Tuning a minibinder against a Lacticaseibacillus polysaccharide biosynthesis protein

The binder covers a mostly helical surface of the target, a polysaccharide biosynthesis protein from Lacticaseibacillus, where exposed phenylalanines, leucines and a tryptophan lie beside several lysines. Every structure and binding effect described here is a computed prediction, not a measurement.

Target: MKEKSLYLSREKHIVDQYADDRRYREEVSFKYWFRSVEKNCPWVHKIYLVTNGQIPEWLNTDNPKLSVVLHSQILGKEVLPTFNSNAIEMGIGRIPGLSENFVLFNDDMYVIHQTNINFFFENGLPKDEFILYPSIPQDDFDHIMFNNLILVNNSSEVQGYKRRNFLKLFNWKYGVKLVWQFFAMMLPGISGFRNPHVPISYKKSQFLDISKRFQKDFKETETHRFRNNKDISNWFVRYMRLLSGQFVSRSPKNAEYLSIDKNALTLLEKFFKHKKVKLLCLNDDELDVPNNVLIGVNDFFQKQFPHKSSFEV

Starting binder, 67 residues: SKLIKELKSLLASAQKKNDPTSVFIAMIIQQIIVDAKDDNDEEPDEEEEKEIDKIWNSLLLKFLRLT

The predicted pose of the binder on its target:
């Protein structure tokens, strides 16, 4: 039963000389991620922090529950250095000592209420949602999503997926999204998946199997030192798992997304009051956010998580 | 709570019928019960989720058979 692992990938922000300096002077401290996981995921036995070698000065690297994983441990030296999270994600199944059951986090994905292991895995299967959502391309990120979908629609797993997954496609936990699901399933092929901004539960063996089956696409993505329109992402592995039926349904109501803007504190108070909200993605990509909003968000997190975790010196 | 009890009674009655409209109504009633508990911040535990799964999957498969 000690097969659970959590990942974290931390990307450096490259400061553009033309950007508003106020946006880059304050950000939500990464220490609150560790506090949230320690408080709300007591079942976690190991955290792997994937980095290029840069870590916060406050991080307690002597904690036996924490392993710092360098990009060089999971990617070939010929593709390094890399600044492409898609490339890094192609190699996460190769982390030394990784458990069969693991959860992939980005550093903006918090666990804000108590969970047990069954929130992420049930009966040896990852928890997820199988909700179709047609993709309408609008920006460069959509190239990557369509690259994933091309592979999905040419896979053997797409054959008969509706019959294989019938009970999971029409799961009661999806609520009103069942109406949308019915219409999305009428389309020829898969037009897209709903991609909640949540930590994704994986099985290492399945991740490695997919990486071997699609070796050309994985290796091509690994070579791109910066995000590239020909990349695929870890979500391709998620989609293949969904199509195979090797998951247990989880409610989309357990996760919320929040952009840091003038309304952020009101929404944070709302989400922290509702115990059903377990996962929170906190997006700080807004360019014109006043610094006092960012300070206020940090103060809110300090109030919610006032005590140092064992991951802090 | 009184509303949830009445909804459960209606659900049980609708579950006994064998026409596709009644089965669909039962599925709607089950969703209303879930939403009512959610509005009261009464999230189901693992045993309650299994019971809901059982009722829902039975209704869904019955609906598919009848249509």
């Amino acid at each position: 039963m000690k097969e659970k692992s959590l990942y974290l990938s931390r990307e450096k922000h490259i400061v553009d000389q033309y950007a508003d300096d106020r946006r880059y002077r304050e950000e939500v401290s990464f220490k609150y991620w560790f506090r949230s996981v320690e408080k709300n995921c007591p079942w976690v036995h190991k955290i792997y922090l994937v980095t290029n070698g840069q870590i916060p000065e406050w991080l307690n690297t002597d904690n036996p529950k924490l392993s710092v994983v360098l990009h060089s441990q999971i990617l070939g030296k010929e593709v390094l250095p890399t600044f492409n999270s898609n490339a890094i994600e192609m190699g996460i199944g190769r982390i030394p000592g990784l458990s069969e059951n693991f959860v992939l986090f980005n550093d903006d994905m918090y666990v804000i209420h108590q969970t047990n292991i069954n929130f992420f895995f049930e009966n040896g299967l990852p928890k997820d949602e199988f909700i179709l959502y047609p993709s309408i391309p609008q920006d460069d990120f959509d190239h990557i999503m369509f690259n994933n979908l091309i592979l999905v629609n040419n896979s053997s797993e797409v054959q008969g997926y509706k019959r294989r997954n019938f009970l999971k496609l029409f799961n009661w936990k999806y609520g009103v999204k069942l109406v949308w699901q019915f219409f999305a399933m009428m389309l020829p092929g898969i037009s897209g998946f709903r991609n909640p901004h949540v930590p994704i539960s994986y099985k290492k063996s399945q991740f490695l199997d997919i990486s071997k089956r699609f070796q050309k696409d994985f290796k091509e993505t690994e070579t791109h030192r910066f995000r590239n329109n020909k990349d695929i992402s870890n979500w391709f592995v998620r989609y293949m798992r969904l199509l195979s039926g090797q998951f247990v349904s989880r409610s989309p109501k357990n996760a919320e997304y929040l952009s840091i803007d003038k309304n952020a504190l009101t929404l944070l108070e709302k989400f922290f009051k509702h115990k059903k909200v377990k996962l929170l993605c906190l997006n700080d990509d807004e360019l014109d956010v006043p610094n006092n909003v960012l300070i206020g968000v940090n103060d809110f997190f300090q109030k919610q998580f006032p005590h140092k975790s064992s991951f802090e010196v | 709570s009184k509303l949830i009890k009445e909804l459960k009674s209606l659900l049980a009655s609708a579950q006994k019928k064998n026409d596709p409209t009644s089965v669909f109504i039962a599925m709607i009633i089950q969703q209303i019960i879930v939403d009512a508990k959610d509005d009261n911040d009464e999230e189901p535990d693992e045993e309650e989720e299994k019971e809901i799964d059982k009722i829902w999957n039975s209704l869904l498969l019955k609906f598919l058979r009848l249509t």

At the outset, the binder's third helix lies along target F166, L167, F170 and W172. Its second helix also touches W172 and forms salt bridges with target K253 and K276. Each candidate carries edits to the incumbent, meaning the best binder so far, and is compared with it.

The first candidate is D38S, in the second helix, where the aspartate rests against target K276 and pairs with its charge. It is predicted to bind about as tightly as the incumbent, which stays. The serine hydrogen bonds to K276, and binder D41 picks up backbone hydrogen bonds nearby, which may offset the lost salt bridge.

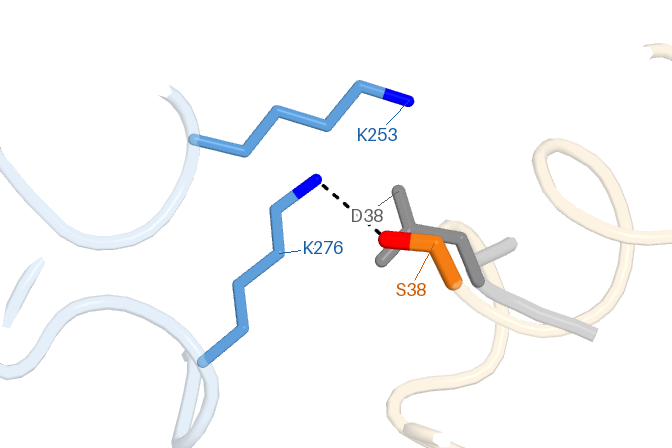
D38S beside target K253 and K276, with the old side chain in gray, the new one in orange and target residues in blue. Only one of the repeated predictions is pictured each time, with dashes for its possible hydrogen bonds; a bond that most other predictions lack is treated as absent in the text.

Next come E46V, I52V and L61Q, all in the third helix. E46 hydrogen bonds to target N118, I52 touches W172, and L61 covers F166 and L167. This candidate is predicted to bind more weakly. V52 still reaches W172, but V46 has no lasting partner and Q61 only grazes L167. Lost hydrophobic cover is a plausible cause, though the edits cannot be separated.

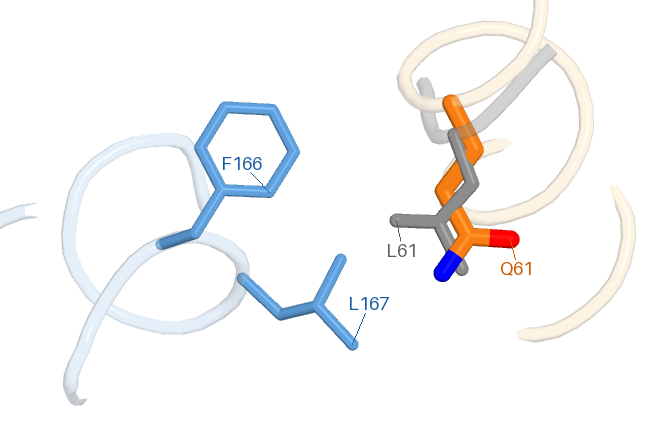
L61Q with target F166 and L167.

I52L and L61I exchange isomers at the positions touching target W172 and the F166/L167 pair, respectively. Predicted binding is weaker. L52 keeps its tryptophan contact, while I61 no longer holds onto the target and binder D38 loses K276. Since hydrophobicity hardly changes, side-chain shape probably matters at one or both sites.

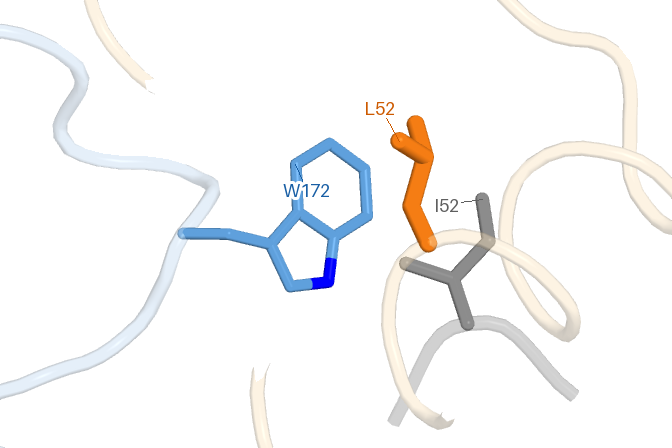
I52L next to target W172.

The following candidate combines E43N, E46Q and L60F. E43, in the loop before the third helix, leans on target K276, E46 bonds to N118, and L60 sits among F166, L167 and F170. The result is predicted to bind far more weakly. It cannot be placed reliably on the target, so there are no new contacts to interpret.

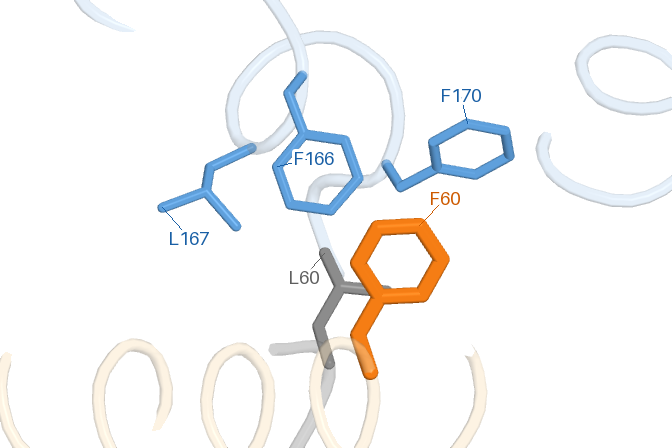
L60F among target F166, L167 and F170.

E46W and L60R replace the glutamate bonded to target N118 and the leucine in that same hydrophobic cluster. Here the prediction is weaker binding, with no dependable docked arrangement. A charged arginine would plausibly be costly among nonpolar side chains, but the tryptophan may contribute too.

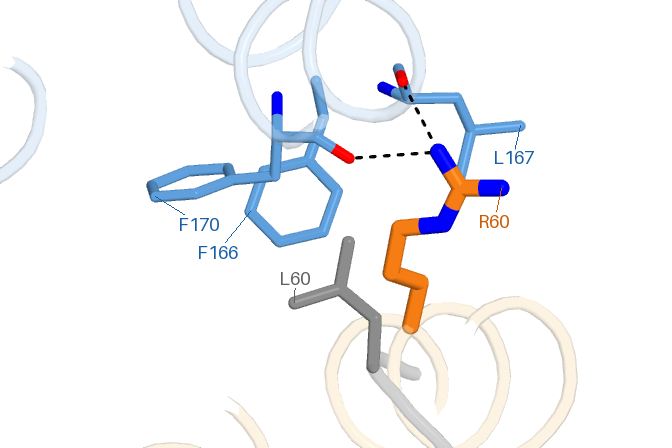
L60R with target F166, L167 and F170.

With E43D, E49V and N57S, the affected contacts are E43 on target K276, E49 on W172 and in a salt bridge with K173, and N57 on L167. Predicted binding is essentially unchanged, and the starting design remains the incumbent. D43 and V49 still touch K276 and W172, while the salt bridge and the contact from position 57 disappear. Either these matter little, or new contacts from binder F24 and Q31 compensate.

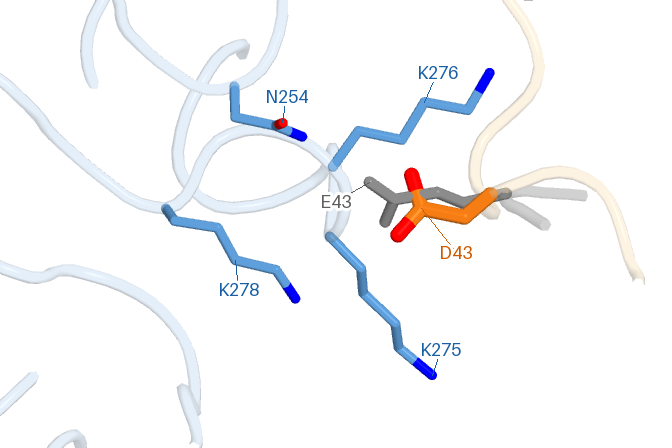
E43D near target N254, K275, K276 and K278.

W56Y and L61E both fall in the third helix. W56 lies against target W172 and L178 and hydrogen bonds to the F170 backbone, while L61 covers F166 and L167. The pair is predicted to bind much more weakly, and no trustworthy pose emerges. Tyrosine may not reproduce the indole's fit, and glutamate brings charge to a greasy patch, so either could be responsible.

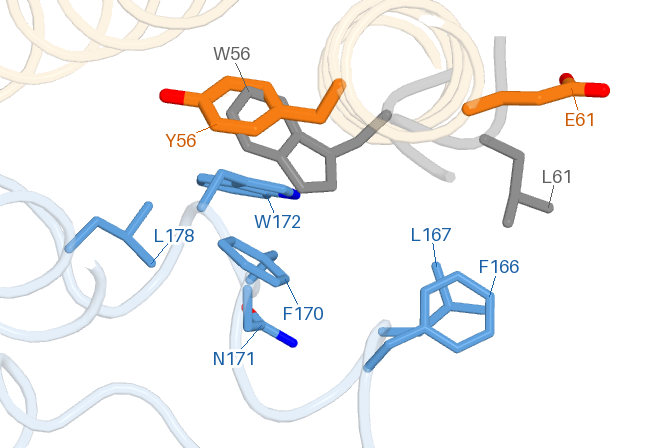
W56Y and L61E with target residues including F166, L167, F170, W172 and L178.

S13F in the first helix and K37D in the second change residues with no consistent target contact. The candidate is predicted to bind more weakly. Neither new side chain engages the target, and the small rearrangements around binder D38 and D41 do not explain the result.

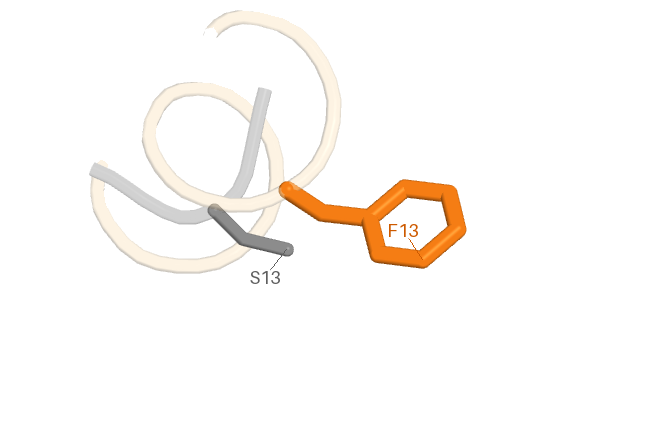
S13F, with no target residue close enough to be drawn.

E43H and L64I alter the loop residue on target K276 and a leucine near the binder's C terminus that touches target F166. This candidate is predicted to bind more tightly and becomes the incumbent. Both new residues keep the old partners, and binder E46 gains a hydrogen bond to target N116. The contacts alone do not reveal which edit helps.

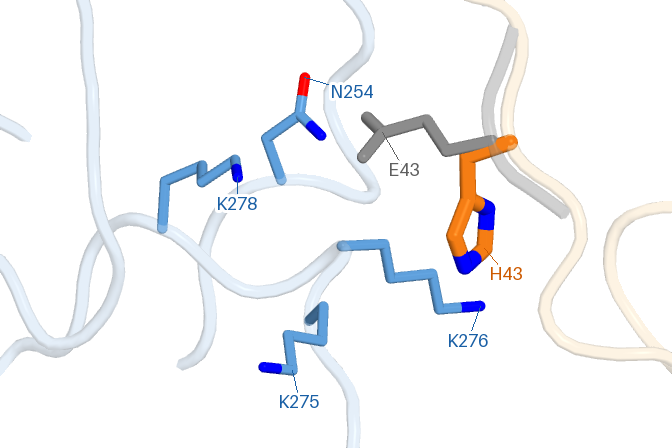
E43H beside target N254, K275, K276 and K278.

H43E then restores glutamate in place of the histidine on target K276, leaving I64 in place. The modelled binding is about level, so the incumbent keeps H43. The glutamate touches K276 and hydrogen bonds to target N254, while the bond to N116 goes. This points to L64I as the source of the previous gain, perhaps because isoleucine fits F166 better.

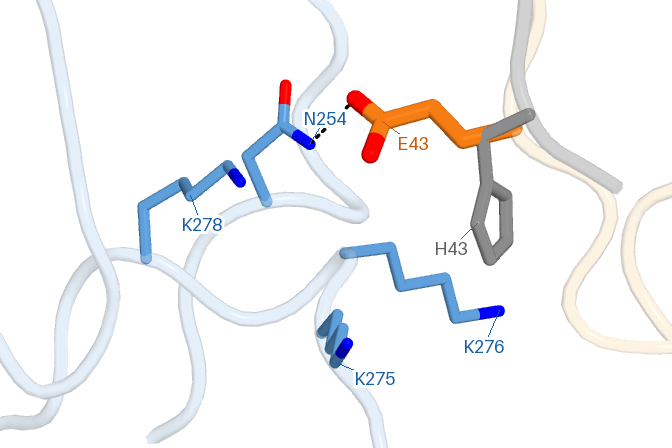
H43E with target N254, K275, K276 and K278.

L60F now comes alone, replacing the leucine among target F166, L167 and F170. It is predicted to bind far more weakly. The phenylalanine touches the same residues, so lost partners are not the explanation. More likely the larger, rigid ring fits the space poorly, which could also account for the earlier candidate containing L60F.

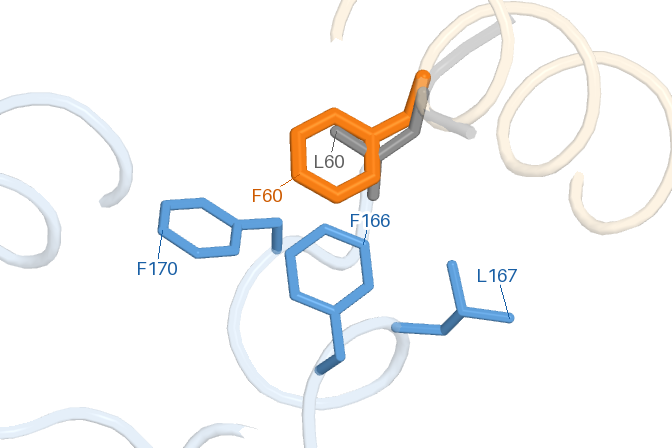
L60F against target F166, L167 and F170.

N18D, D41W and H43E are all loop edits. N18 has no regular partner, D41 just brushes target K275, and H43 rests on K276. Together they are predicted to bind more tightly, and all three pass into the incumbent. W41 lies against target K270, F271, H274, K276 and V277, D18 makes no lasting contact, and E43 stays on K276. Elsewhere, binder Q31 engages W172 and G175 more closely, while E46 lets go of N116 and N118. The indole plausibly suits its mix of rings, valine and lysine carbon chains, but this candidate does not isolate its effect.

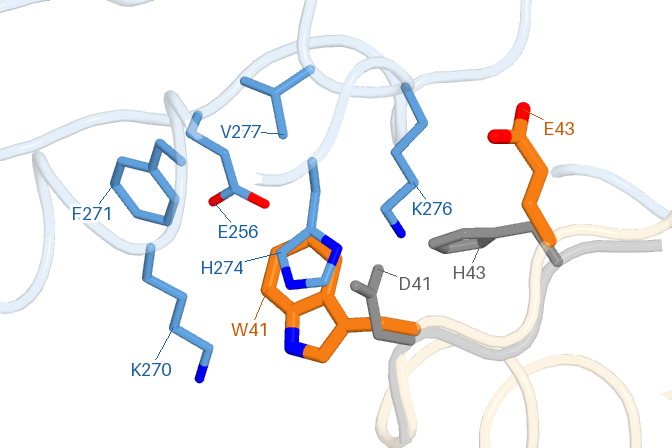
D41W and H43E near target K270, F271, H274, K276 and V277, with the old binder laid onto the new pose.

W41G replaces the tryptophan on that patch around target F271 with glycine. Predicted binding is far weaker, so W41 stays. The glycine makes no steady contact, and the binder shifts on the target. This supports the tryptophan as an anchor, although added loop flexibility may be part of the cost.

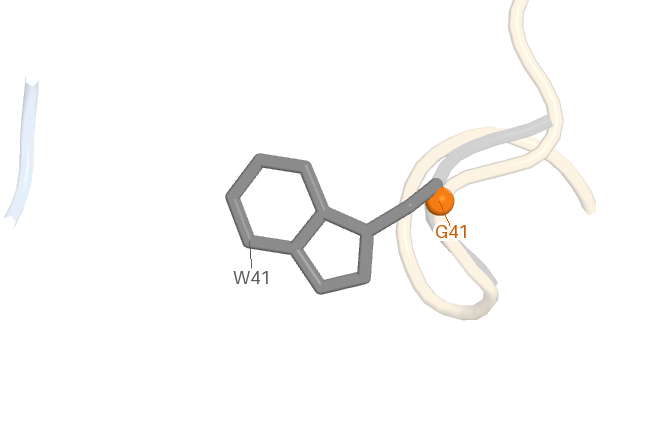
W41G, with the old binder laid onto the new pose and no target residue near enough to be drawn.

Q31L is in the second helix, where the glutamine touches target W172, G175, V176 and L178 and hydrogen bonds to the backbones of W172 and G175. The candidate is predicted to bind more tightly and takes over as incumbent. Leucine keeps those neighbors without the hydrogen bonds. Binder D38 and E49 gain salt bridges to target K253 and K173, and E43 bonds to N254. The site is largely nonpolar, so the amide's bonds probably did not repay the cost of removing it from water.

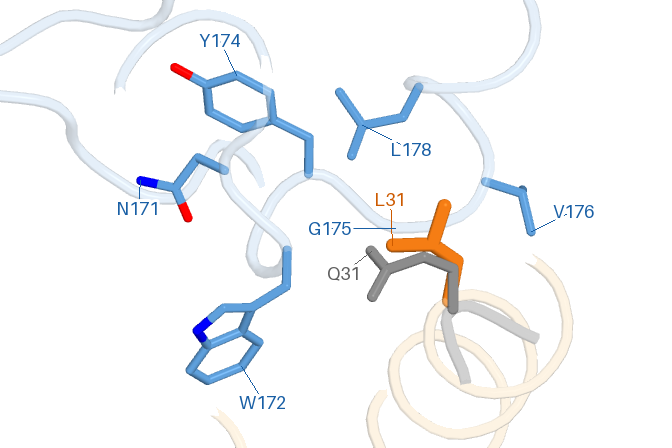
Q31L with target residues including W172, G175, V176 and L178.

L31K and E49D change that leucine and the glutamate that lies on target W172 and pairs with K173. This candidate is predicted to bind much more weakly, and its placement is uncertain. Lysine probably suits the nonpolar site poorly, though the shorter reach of aspartate could also matter.

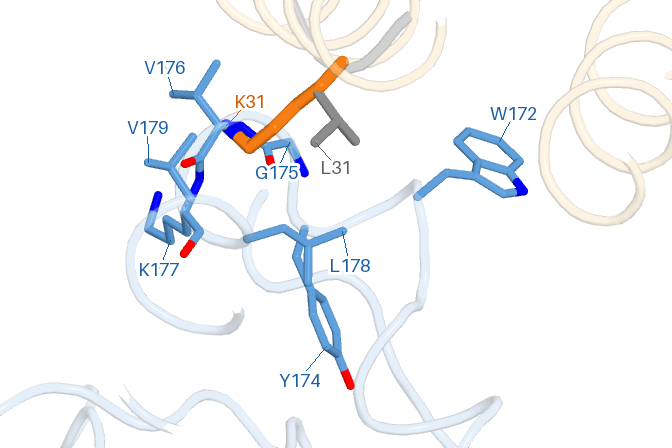
L31K near target W172, G175, V176 and L178, with the variant laid onto the earlier design's pose.

The best design overall is the Q31L candidate, which differs from the start by N18D, Q31L, D41W and L64I. It is predicted to bind far more tightly than the starting binder, with a confidently modelled interface.

Final binder: SKLIKELKSLLASAQKKDDPTSVFIAMIIQLIIVDAKDDNWEEPDEEEEKEIDKIWNSLLLKFIRLT

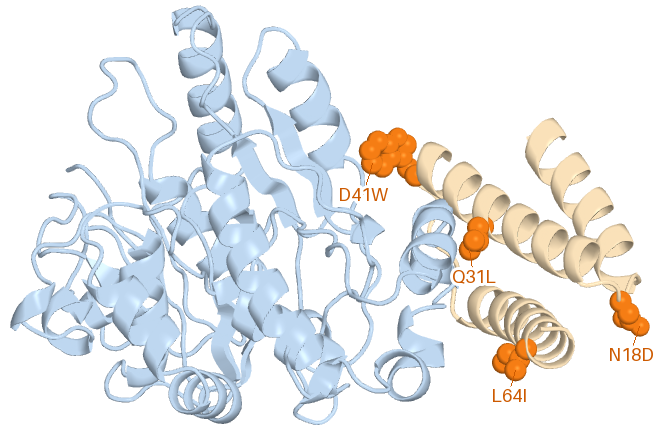
The final complex, with the target in pale blue, the binder in pale orange and the side chains that differ from the start as orange spheres.

The predictions favor well-fitted hydrophobic side chains in three areas. Around target W172, they favor leucine at binder position 31, alongside the retained V34, I52 and W56. At target F166 and F170, they favor leucine at 60 and, by inference, isoleucine at 64. Near target F271 and H274, they favor tryptophan at loop position 41. Binder D35, D38 and E49 pair with the surrounding lysines, although serine at 38, and valine at 49 alongside other edits, are tolerated. Position 43 accepts glutamate or histidine, and N18D has no demonstrated role.

The clearest things to avoid are phenylalanine at 60 and glycine at 41. Charge at 31, 60 or 61, and replacements for I52, W56 or L61, also go with weaker predicted binding, but that evidence comes only from combined edits.